# Editing a minibinder against the antiterminator Rof

The target is Rof, a transcriptional antiterminator from Oceanospirillales; the sequence used here may cover a single domain of the protein.

Target sequence: MPDADPFILDCDLHDYLEIACLFHYRVRLILTDQAPVEGVARTTLTESGSREWLRLDIGSEHRDIELHRLKQLEVLTPNARFREVRFR

Starting minibinder, 75 residues: SEIRREYEALRDKIVFVLATGSTDIAIIERLIRESEEFLEKMEKDPNSSPSQMKRLAHLANKLKELLAEVRRAMQ

This is the structural model for those sequences.
């Protein structure tokens, strides 16, 4: 019987998410099956099980993006430590 | 849960050191030791996230790489 396939993000790529959150970079996320979204990276969230989310502040609201939906992250904040990351 | 929040606090310390490229050997060594001790704690706590444990092991390895680089630069 095939198991559900947990999403496994490359550890080195996950490090970039943590950097973006630590320094509160403004980012543009390219997503699977959804329109791109822009906002400020706030934190990653790990709920029960292995699902992980990126919390993105968008104006006065926030959105939680499940990590397996990420295709690419572009950094919009100037003088950031990296410019872009491709996850898929 | 408290174990998951403790992980997040330690993660932020490590990521800061790695992202800034600290050359302070004592700080790097302390964080490596803290990471290994916390991994043992997470292994015994049923509230621990397997993905967080994998992340912390990875971060500890990155700290060891940084330590080796810093030591080579001081020779």

The site centres on a helical stretch of Rof, where acidic Asp12, Asp15 and Glu18 lie among Cys11, His14 and the hydrophobic Leu22 and Phe23. Strand residues Thr43 to Thr46, Ser50 and Glu52 also contribute, as does Arg81 in a loop. The binder meets this surface with helices 1 and 3.

All structures and binding effects described here are computed predictions, not experimental measurements. Each round starts from the best design so far and is compared with it.

## Round 1: p.Arg4Glu/p.Arg55Tyr

What happens when two binder arginines are replaced, by glutamate in helix 1 and tyrosine in helix 3?

Prediction: Modelled affinity rises sharply, and both edits are carried forward. Arg55 forms a salt bridge with target Asp15 and hydrogen-bonds to His14 and the Cys11 backbone. Tyr55 instead lies against target Cys11, His14 and Glu18 and hydrogen-bonds to Asp15, combining a broad ring with a polar tip. Position 4 only grazes target Thr46 before and after. Elsewhere, binder Arg11 gains hydrogen bonds to target Thr43 and the Thr44 backbone, while binder Ala19 loses contact with target Ile19. The tyrosine looks the likelier cause, but neither edit is tested alone.

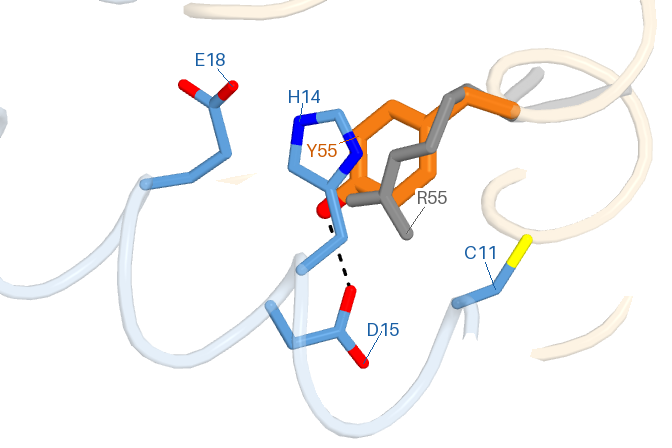
The p.Arg55Tyr edit, with the old side chain gray, the new one orange, and target Cys11, His14, Asp15 and Glu18 blue. These views use one predicted model apiece and draw its polar contacts as dashes; only those that persist from model to model count as bonds in the text.

## Round 2: p.Lys62Ile

How does isoleucine compare with lysine at this position in helix 3?

Prediction: Computed affinity falls steeply, so Lys62 stays. The lysine forms a salt bridge with target Asp12, which uncharged isoleucine cannot do. Ile62 finds no lasting partner and the binder docks differently, suggesting that the charge pair helps position helix 3.

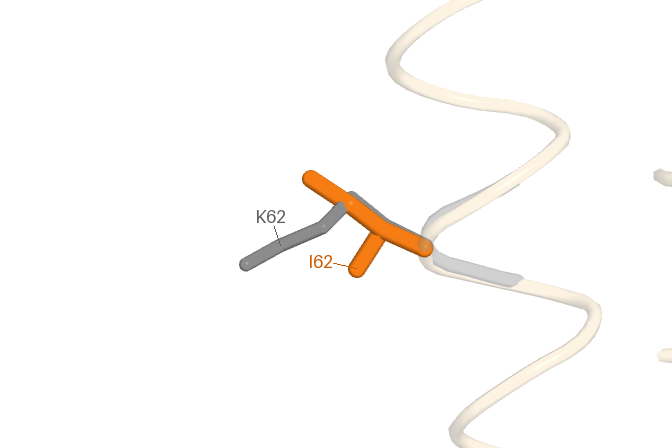
The p.Lys62Ile edit, with the old binder superimposed on the new pose.

## Round 3: p.Val15Ala/p.His58Phe

What follows from a smaller side chain in helix 1 together with a nonpolar ring in helix 3?

Prediction: A large fall in predicted affinity rules out the pair. Val15 rests on target Glu18, while His58 sits against target Cys11, Asp12 and Asp15, hydrogen-bonding to the last. Neither replacement holds a contact in the altered pose. Alanine offers less surface and phenylalanine lacks histidine's hydrogen-bonding nitrogens, so either could be responsible.

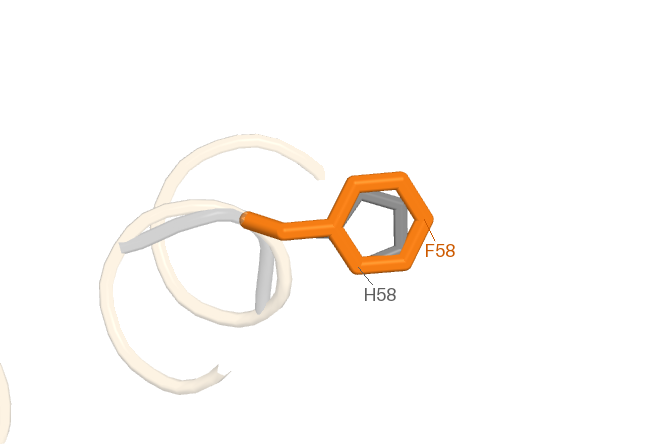
The p.His58Phe edit, with the old binder overlaid on the new pose.

## Round 4: p.Glu37Ala

Does trimming a helix 2 glutamate to alanine matter?

Prediction: Expected affinity is essentially unchanged, and the edit is not kept. Neither side chain has a steady contact with Rof, consistent with helix 2 lying outside the interface.

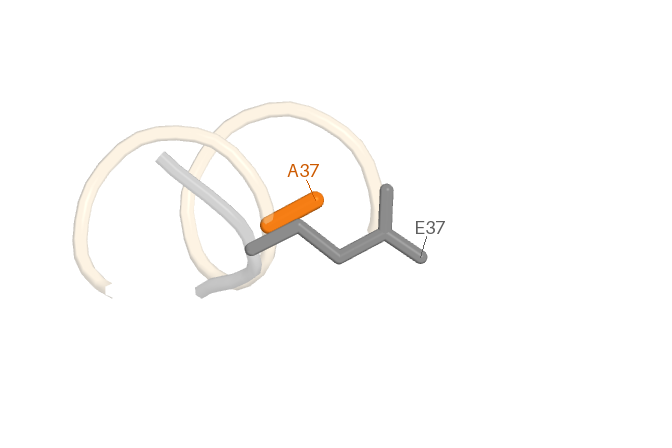
A close view of p.Glu37Ala.

## Round 5: p.Arg11Phe

What is the effect of exchanging this helix 1 arginine for an aromatic ring?

Prediction: Modelled affinity falls a long way, and Arg11 is retained. The arginine lies against target Glu18, pairs with its charge, and hydrogen-bonds to target Thr43 and Thr44, linking the helical and strand parts of the site. Phenylalanine can supply none of these polar bonds. That probably explains the loss, although the variant cannot be placed reliably on Rof.

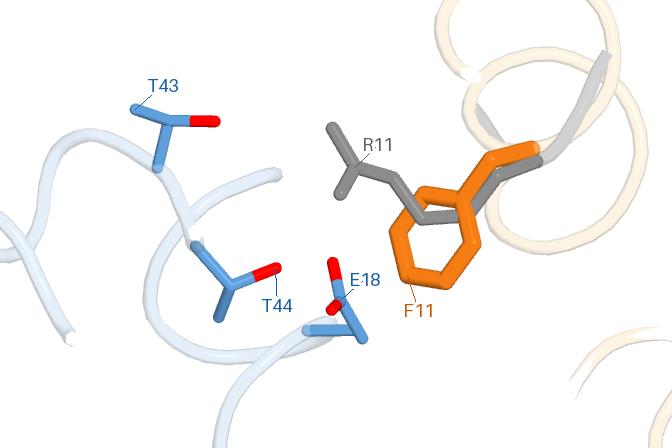
The p.Arg11Phe variant laid onto the earlier pose, beside target Glu18, Thr43 and Thr44.

## Round 6: p.Val15Leu

How does one extra carbon in a hydrophobic side chain of helix 1 affect the design?

Prediction: Computed affinity falls sharply; valine stays. Leucine touches target Glu18 just as valine does, and binder Asp12, Phe16 and Ala19 gain packing against target Leu22, Phe23 and Ile19, respectively. However, binder Arg11 loses its hydrogen bonds to target Thr43 and Thr44. The larger residue may nudge helix 1, trading well-aligned polar bonds for less valuable packing.

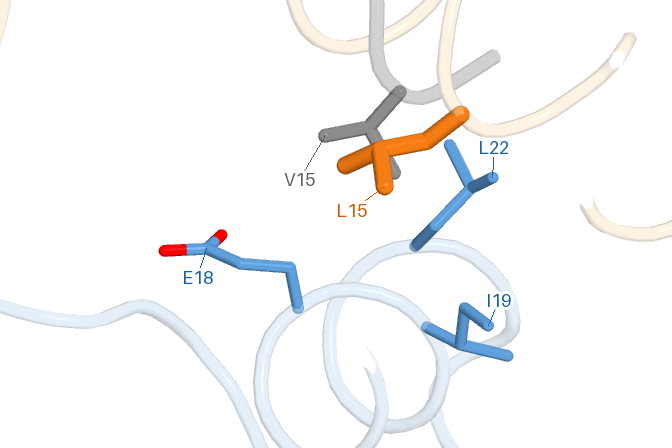
The p.Val15Leu edit with target Glu18, Ile19 and Leu22.

## Round 7: p.Glu8Asn/p.Leu59Lys

What if helix 1 loses a negative charge while helix 3 gains a positive one?

Prediction: The pair brings a steep fall in predicted affinity and is dropped. Glu8 only brushes target Thr44 and Leu45, and binder Leu59 is similarly marginal at target Asp15. A lysine near that aspartate might seem attractive, yet no dependable binding arrangement emerges. These faint contacts do not explain the loss or single out either edit.

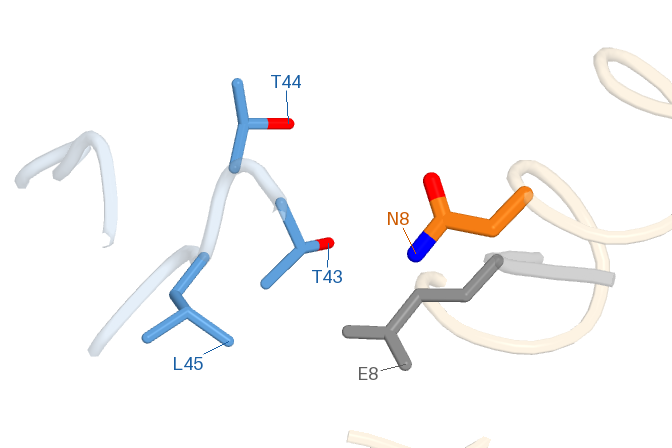
The p.Glu8Asn edit laid onto the earlier pose, near target Thr43, Thr44 and Leu45.

## Round 8: p.Ala19Thr

How does the design respond to threonine in place of a helix 1 alanine?

Prediction: Expected affinity falls heavily, leaving Ala19 in place. Its methyl group meets target Phe23, and its backbone hydrogen-bonds to target Arg81. Threonine could in principle keep the backbone bond, but its branched, polar side chain may fit poorly against the hydrophobic patch. The variant's placement is too uncertain to confirm this.

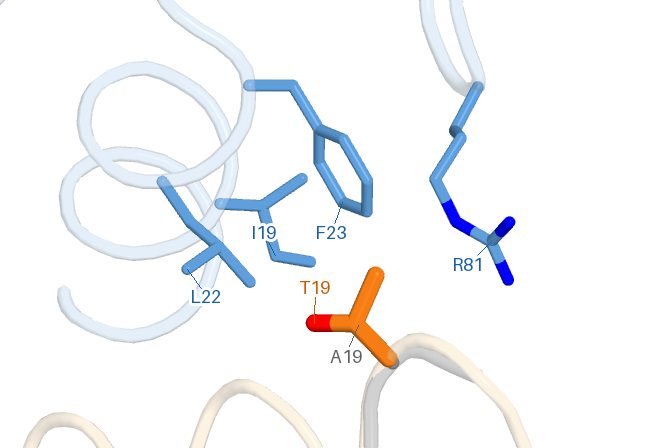
The p.Ala19Thr variant laid onto the earlier pose, with target Ile19, Leu22, Phe23 and Arg81.

## Round 9: p.Val15Glu

What does an acidic side chain do at binder position 15?

Prediction: Modelled affinity falls far, and the edit is discarded. Valine's contact with target Glu18 disappears, and binder Glu15 has no stable partner in the changed pose. Repulsion between the carboxylates is plausible, though the leucine result suggests that size and shape matter here too.

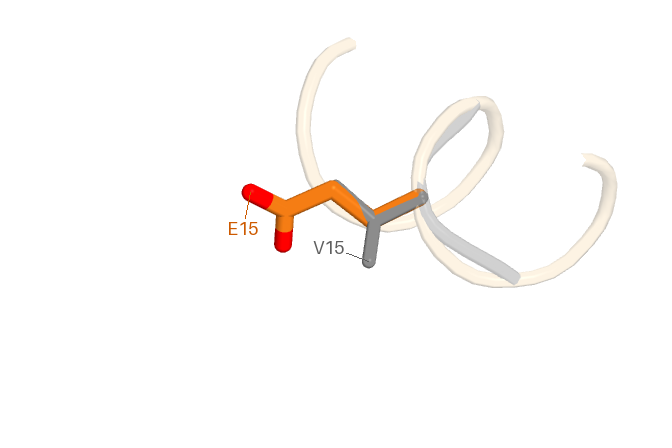
The p.Val15Glu edit, with the old binder aligned to the new pose.

## Round 10: p.Arg11Met/p.Lys62Ala

What comes of making a basic residue neutral in each of helices 1 and 3?

Prediction: There is a large fall in computed affinity, so neither edit survives. The salt bridges to target Glu18 and Asp12 vanish, along with the hydrogen bonds to target Thr43 and Thr44. The binder repositions, with neither new residue engaged. Their shares cannot be separated, but rounds 2 and 5 show that each position is sensitive.

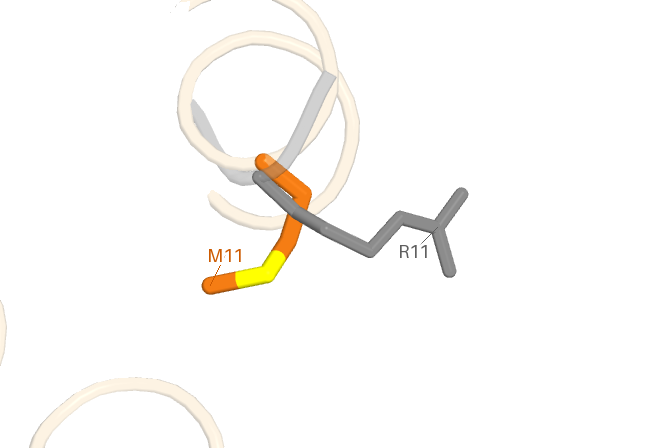
The p.Arg11Met edit, with the old binder superimposed on the new pose.

## Round 11: p.Ser51Asn

Does a longer polar side chain early in helix 3 make a difference?

Prediction: Expected affinity holds about level, and Ser51 remains. Serine skims target Thr46, Ser50 and Glu52, whereas asparagine hydrogen-bonds to the target Ser50 backbone and leans on Glu52. A hydrogen bond at the edge of an interface may merely replace one with water, bringing little net gain.

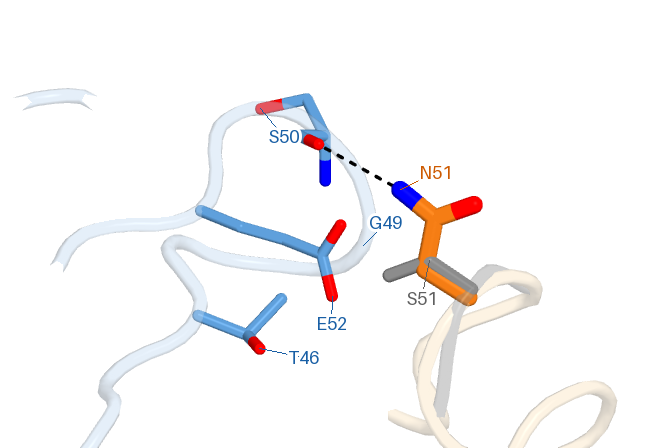
The p.Ser51Asn edit with target Thr46, Gly49, Ser50 and Glu52.

## Round 12: p.Tyr55Trp

How does a larger aromatic residue fare at binder position 55?

Prediction: With tryptophan, predicted affinity falls sharply, so tyrosine is kept. Tyr55 fits against target Cys11, His14 and Glu18 while hydrogen-bonding to Asp15. Tryptophan is wider and has no hydroxyl, which may spoil both the fit and the bond. Its actual contacts are unknown because the variant has no trustworthy pose.

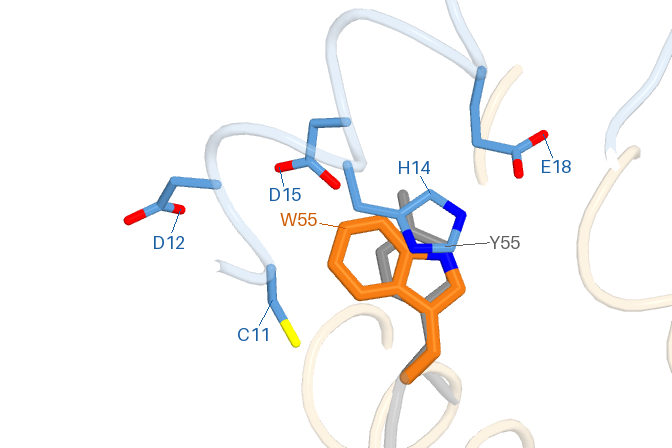
The p.Tyr55Trp variant laid onto the earlier pose, among target Cys11, Asp12, His14, Asp15 and Glu18.

## Round 13: p.Lys54Thr

What happens when this helix 3 lysine becomes a short, neutral threonine?

Prediction: Modelled affinity falls steeply, and Lys54 stays. Lysine rests against target Cys11. Threonine hydrogen-bonds to target Asp15 and touches both Asp15 and Glu18, but with the binder docked differently, so these are not simply additions to the old interface. Losing a long, positive side chain near an acidic surface may be the cost; threonine also tends to suit helices less well.

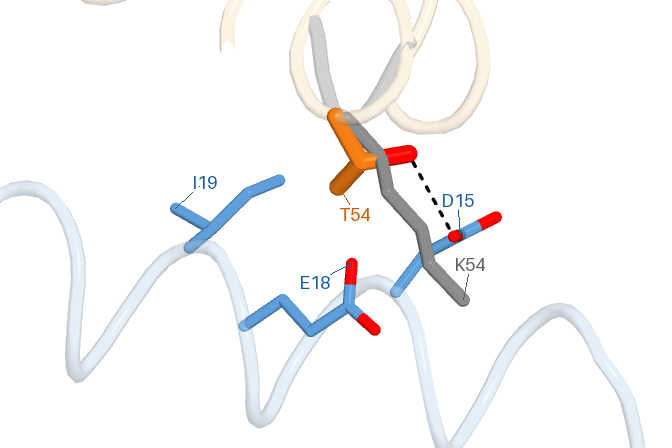
The p.Lys54Thr edit with target Asp15, Glu18 and Ile19, the old binder overlaid on the new pose.

## Round 14: p.Val15Thr/p.Phe16Glu

What results from making two neighbouring hydrophobic residues of helix 1 polar?

Prediction: Computed affinity falls greatly, and the pair is set aside. Val15 and Phe16 lie against target Glu18 and Leu22, respectively; in the new pose, neither replacement keeps hold of Rof. Threonine roughly preserves valine's shape, while glutamate is a poor partner for leucine, but the loss cannot be assigned to either alone.

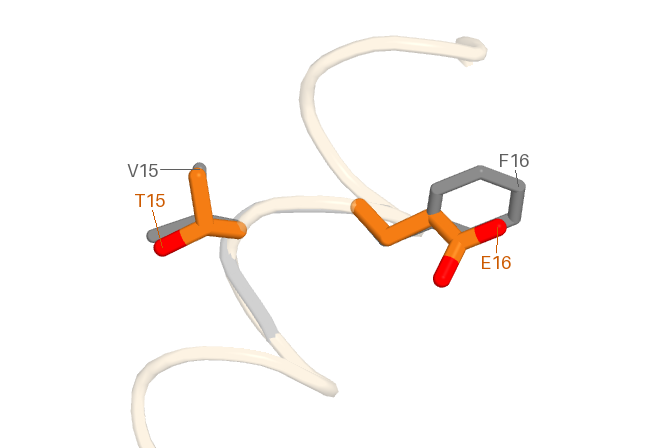
The p.Val15Thr/p.Phe16Glu edits, with the old binder aligned to the new pose.

## Round 15: p.Gln52Glu

Does it matter if an amide in helix 3 becomes an acid of nearly the same shape?

Prediction: Expected affinity falls sharply, so Gln52 is retained. Glutamine packs against target Thr46 and hydrogen-bonds to it. Glutamate gives up the amide's donor group and adds negative charge in the vicinity of target Glu52. Either could contribute, though no reliable complex is available to show which.

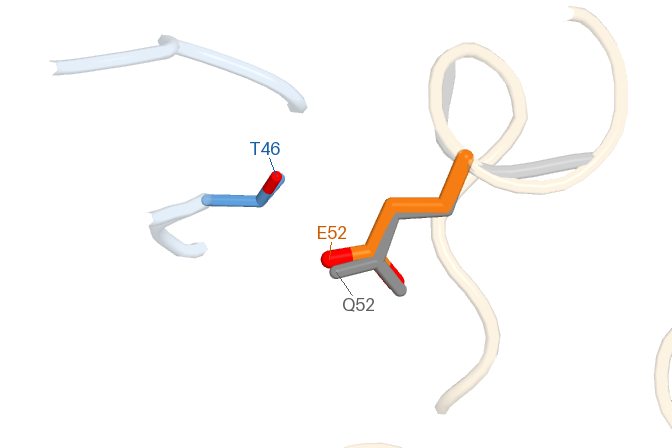
The p.Gln52Glu variant laid onto the earlier pose, beside target Thr46.

## Round 16: p.Glu4Leu

How does a hydrophobic residue do near the start of helix 1?

Prediction: Little changes in predicted affinity, and the edit is not adopted. Glu4 only grazes target Thr46, and leucine makes no persistent contact. Neither that light touch nor the glutamate's charge appears essential.

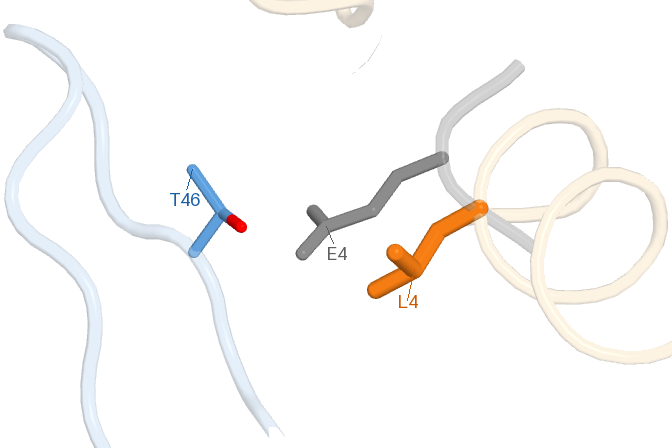
The p.Glu4Leu edit with target Thr46.

## Round 17: p.Tyr55His

What does a smaller, polar ring do at binder position 55?

Prediction: Modelled affinity falls, though less than with tryptophan, and Tyr55 stays. Histidine still touches target His14 and finds a hydrogen bond to target Glu52, but gives up tyrosine's contacts with Cys11, Asp15 and Glu18. Binder Arg11 also loses its bonds to target Thr43 and the Thr44 backbone. Taken with round 12, this suggests that tyrosine's particular reach and hydroxyl matter more than aromatic character alone.

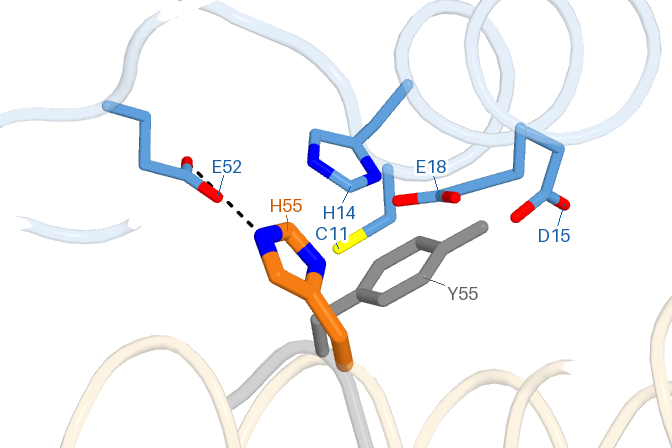
The p.Tyr55His edit with target Cys11, His14, Asp15, Glu18 and Glu52.

## Round 18: p.Pro50Gln/p.His58Met

What if a proline and a histidine in helix 3 give way to flexible side chains?

Prediction: Computed affinity falls a long way, and both edits are dropped. Pro50 scarcely reaches target Ser50, whereas His58 contacts target Cys11, Asp12 and Asp15. The variant cannot be docked with confidence. Methionine, like phenylalanine in round 3, would forfeit the hydrogen bond to Asp15, but removing proline could also alter the start of the helix.

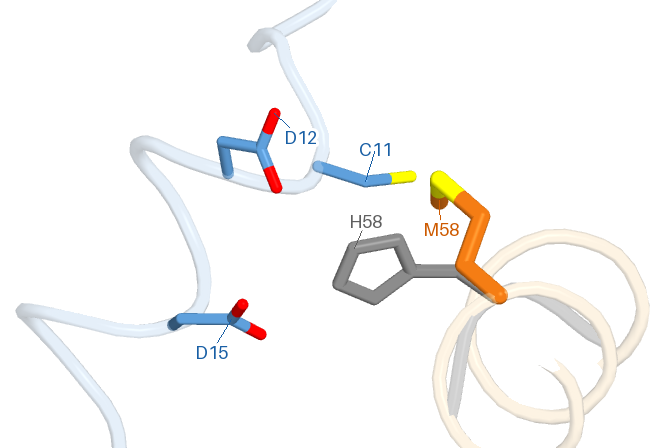
The p.His58Met edit laid onto the earlier pose, with target Cys11, Asp12 and Asp15.

## Round 19: p.Glu4Asp

What is the effect of shortening the acidic side chain at binder position 4?

Prediction: Expected affinity rises, and the edit is carried forward. Aspartate, like glutamate, only brushes target Thr46, so the contacts do not explain the gain. Nor does charge alone, since both residues are acidic and leucine does about as well as glutamate.

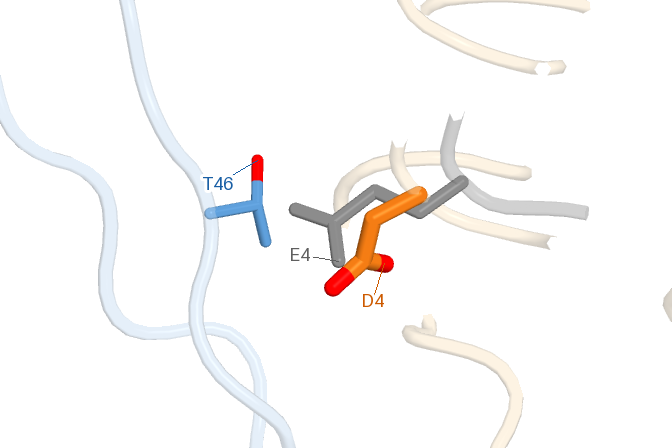
The p.Glu4Asp edit with target Thr46.

## The resulting design

The best design overall carries p.Arg4Asp/p.Arg55Tyr relative to the start. Its predicted affinity is far higher, and its interface is modelled with confidence.

Final sequence: SEIDREYEALRDKIVFVLATGSTDIAIIERLIRESEEFLEKMEKDPNSSPSQMKYLAHLANKLKELLAEVRRAMQ

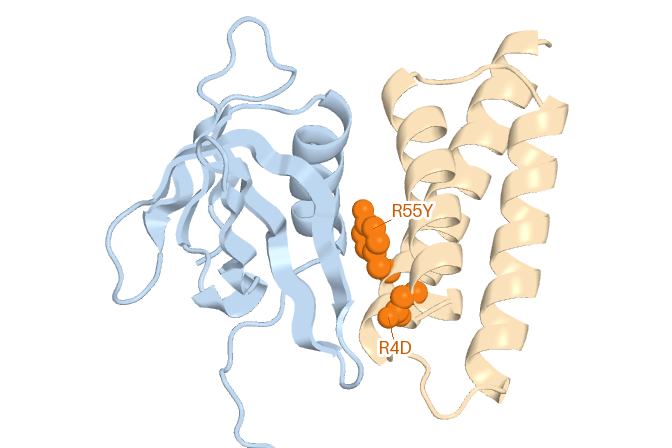
The whole final complex, with Rof pale blue, the binder pale orange, and the side chains changed by p.Arg4Asp/p.Arg55Tyr as orange spheres.

## What Rof wants from a binder

The predictions favor long, positive side chains facing the acidic site: binder Arg11 for target Glu18, Thr43 and Thr44, and binder Lys62 for target Asp12. On helix 3 they also favor Tyr55, which packs against the target helix while hydrogen-bonding to its Asp15, Lys54 against target Cys11, and neutral Gln52 against target Thr46. Binder His58 appears to suit target Asp15 as well, although it is only edited alongside other positions.

On helix 1, compact nonpolar residues are preferred at Val15 and Ala19. Binder Phe16 plausibly supplies hydrophobic cover for target Leu22, again on evidence from a paired edit. Aspartate is favored at binder position 4 for unclear reasons, while positions 37 and 51 tolerate the replacements tried.

The predictions argue against neutralizing the interface's basic residues, placing acids at binder positions 15 or 52, enlarging Val15 or Ala19, and exchanging Tyr55 for tryptophan or histidine. New contacts do not appear to pay when they come with a shifted pose or cost binder Arg11 its hydrogen bonds to the target strand.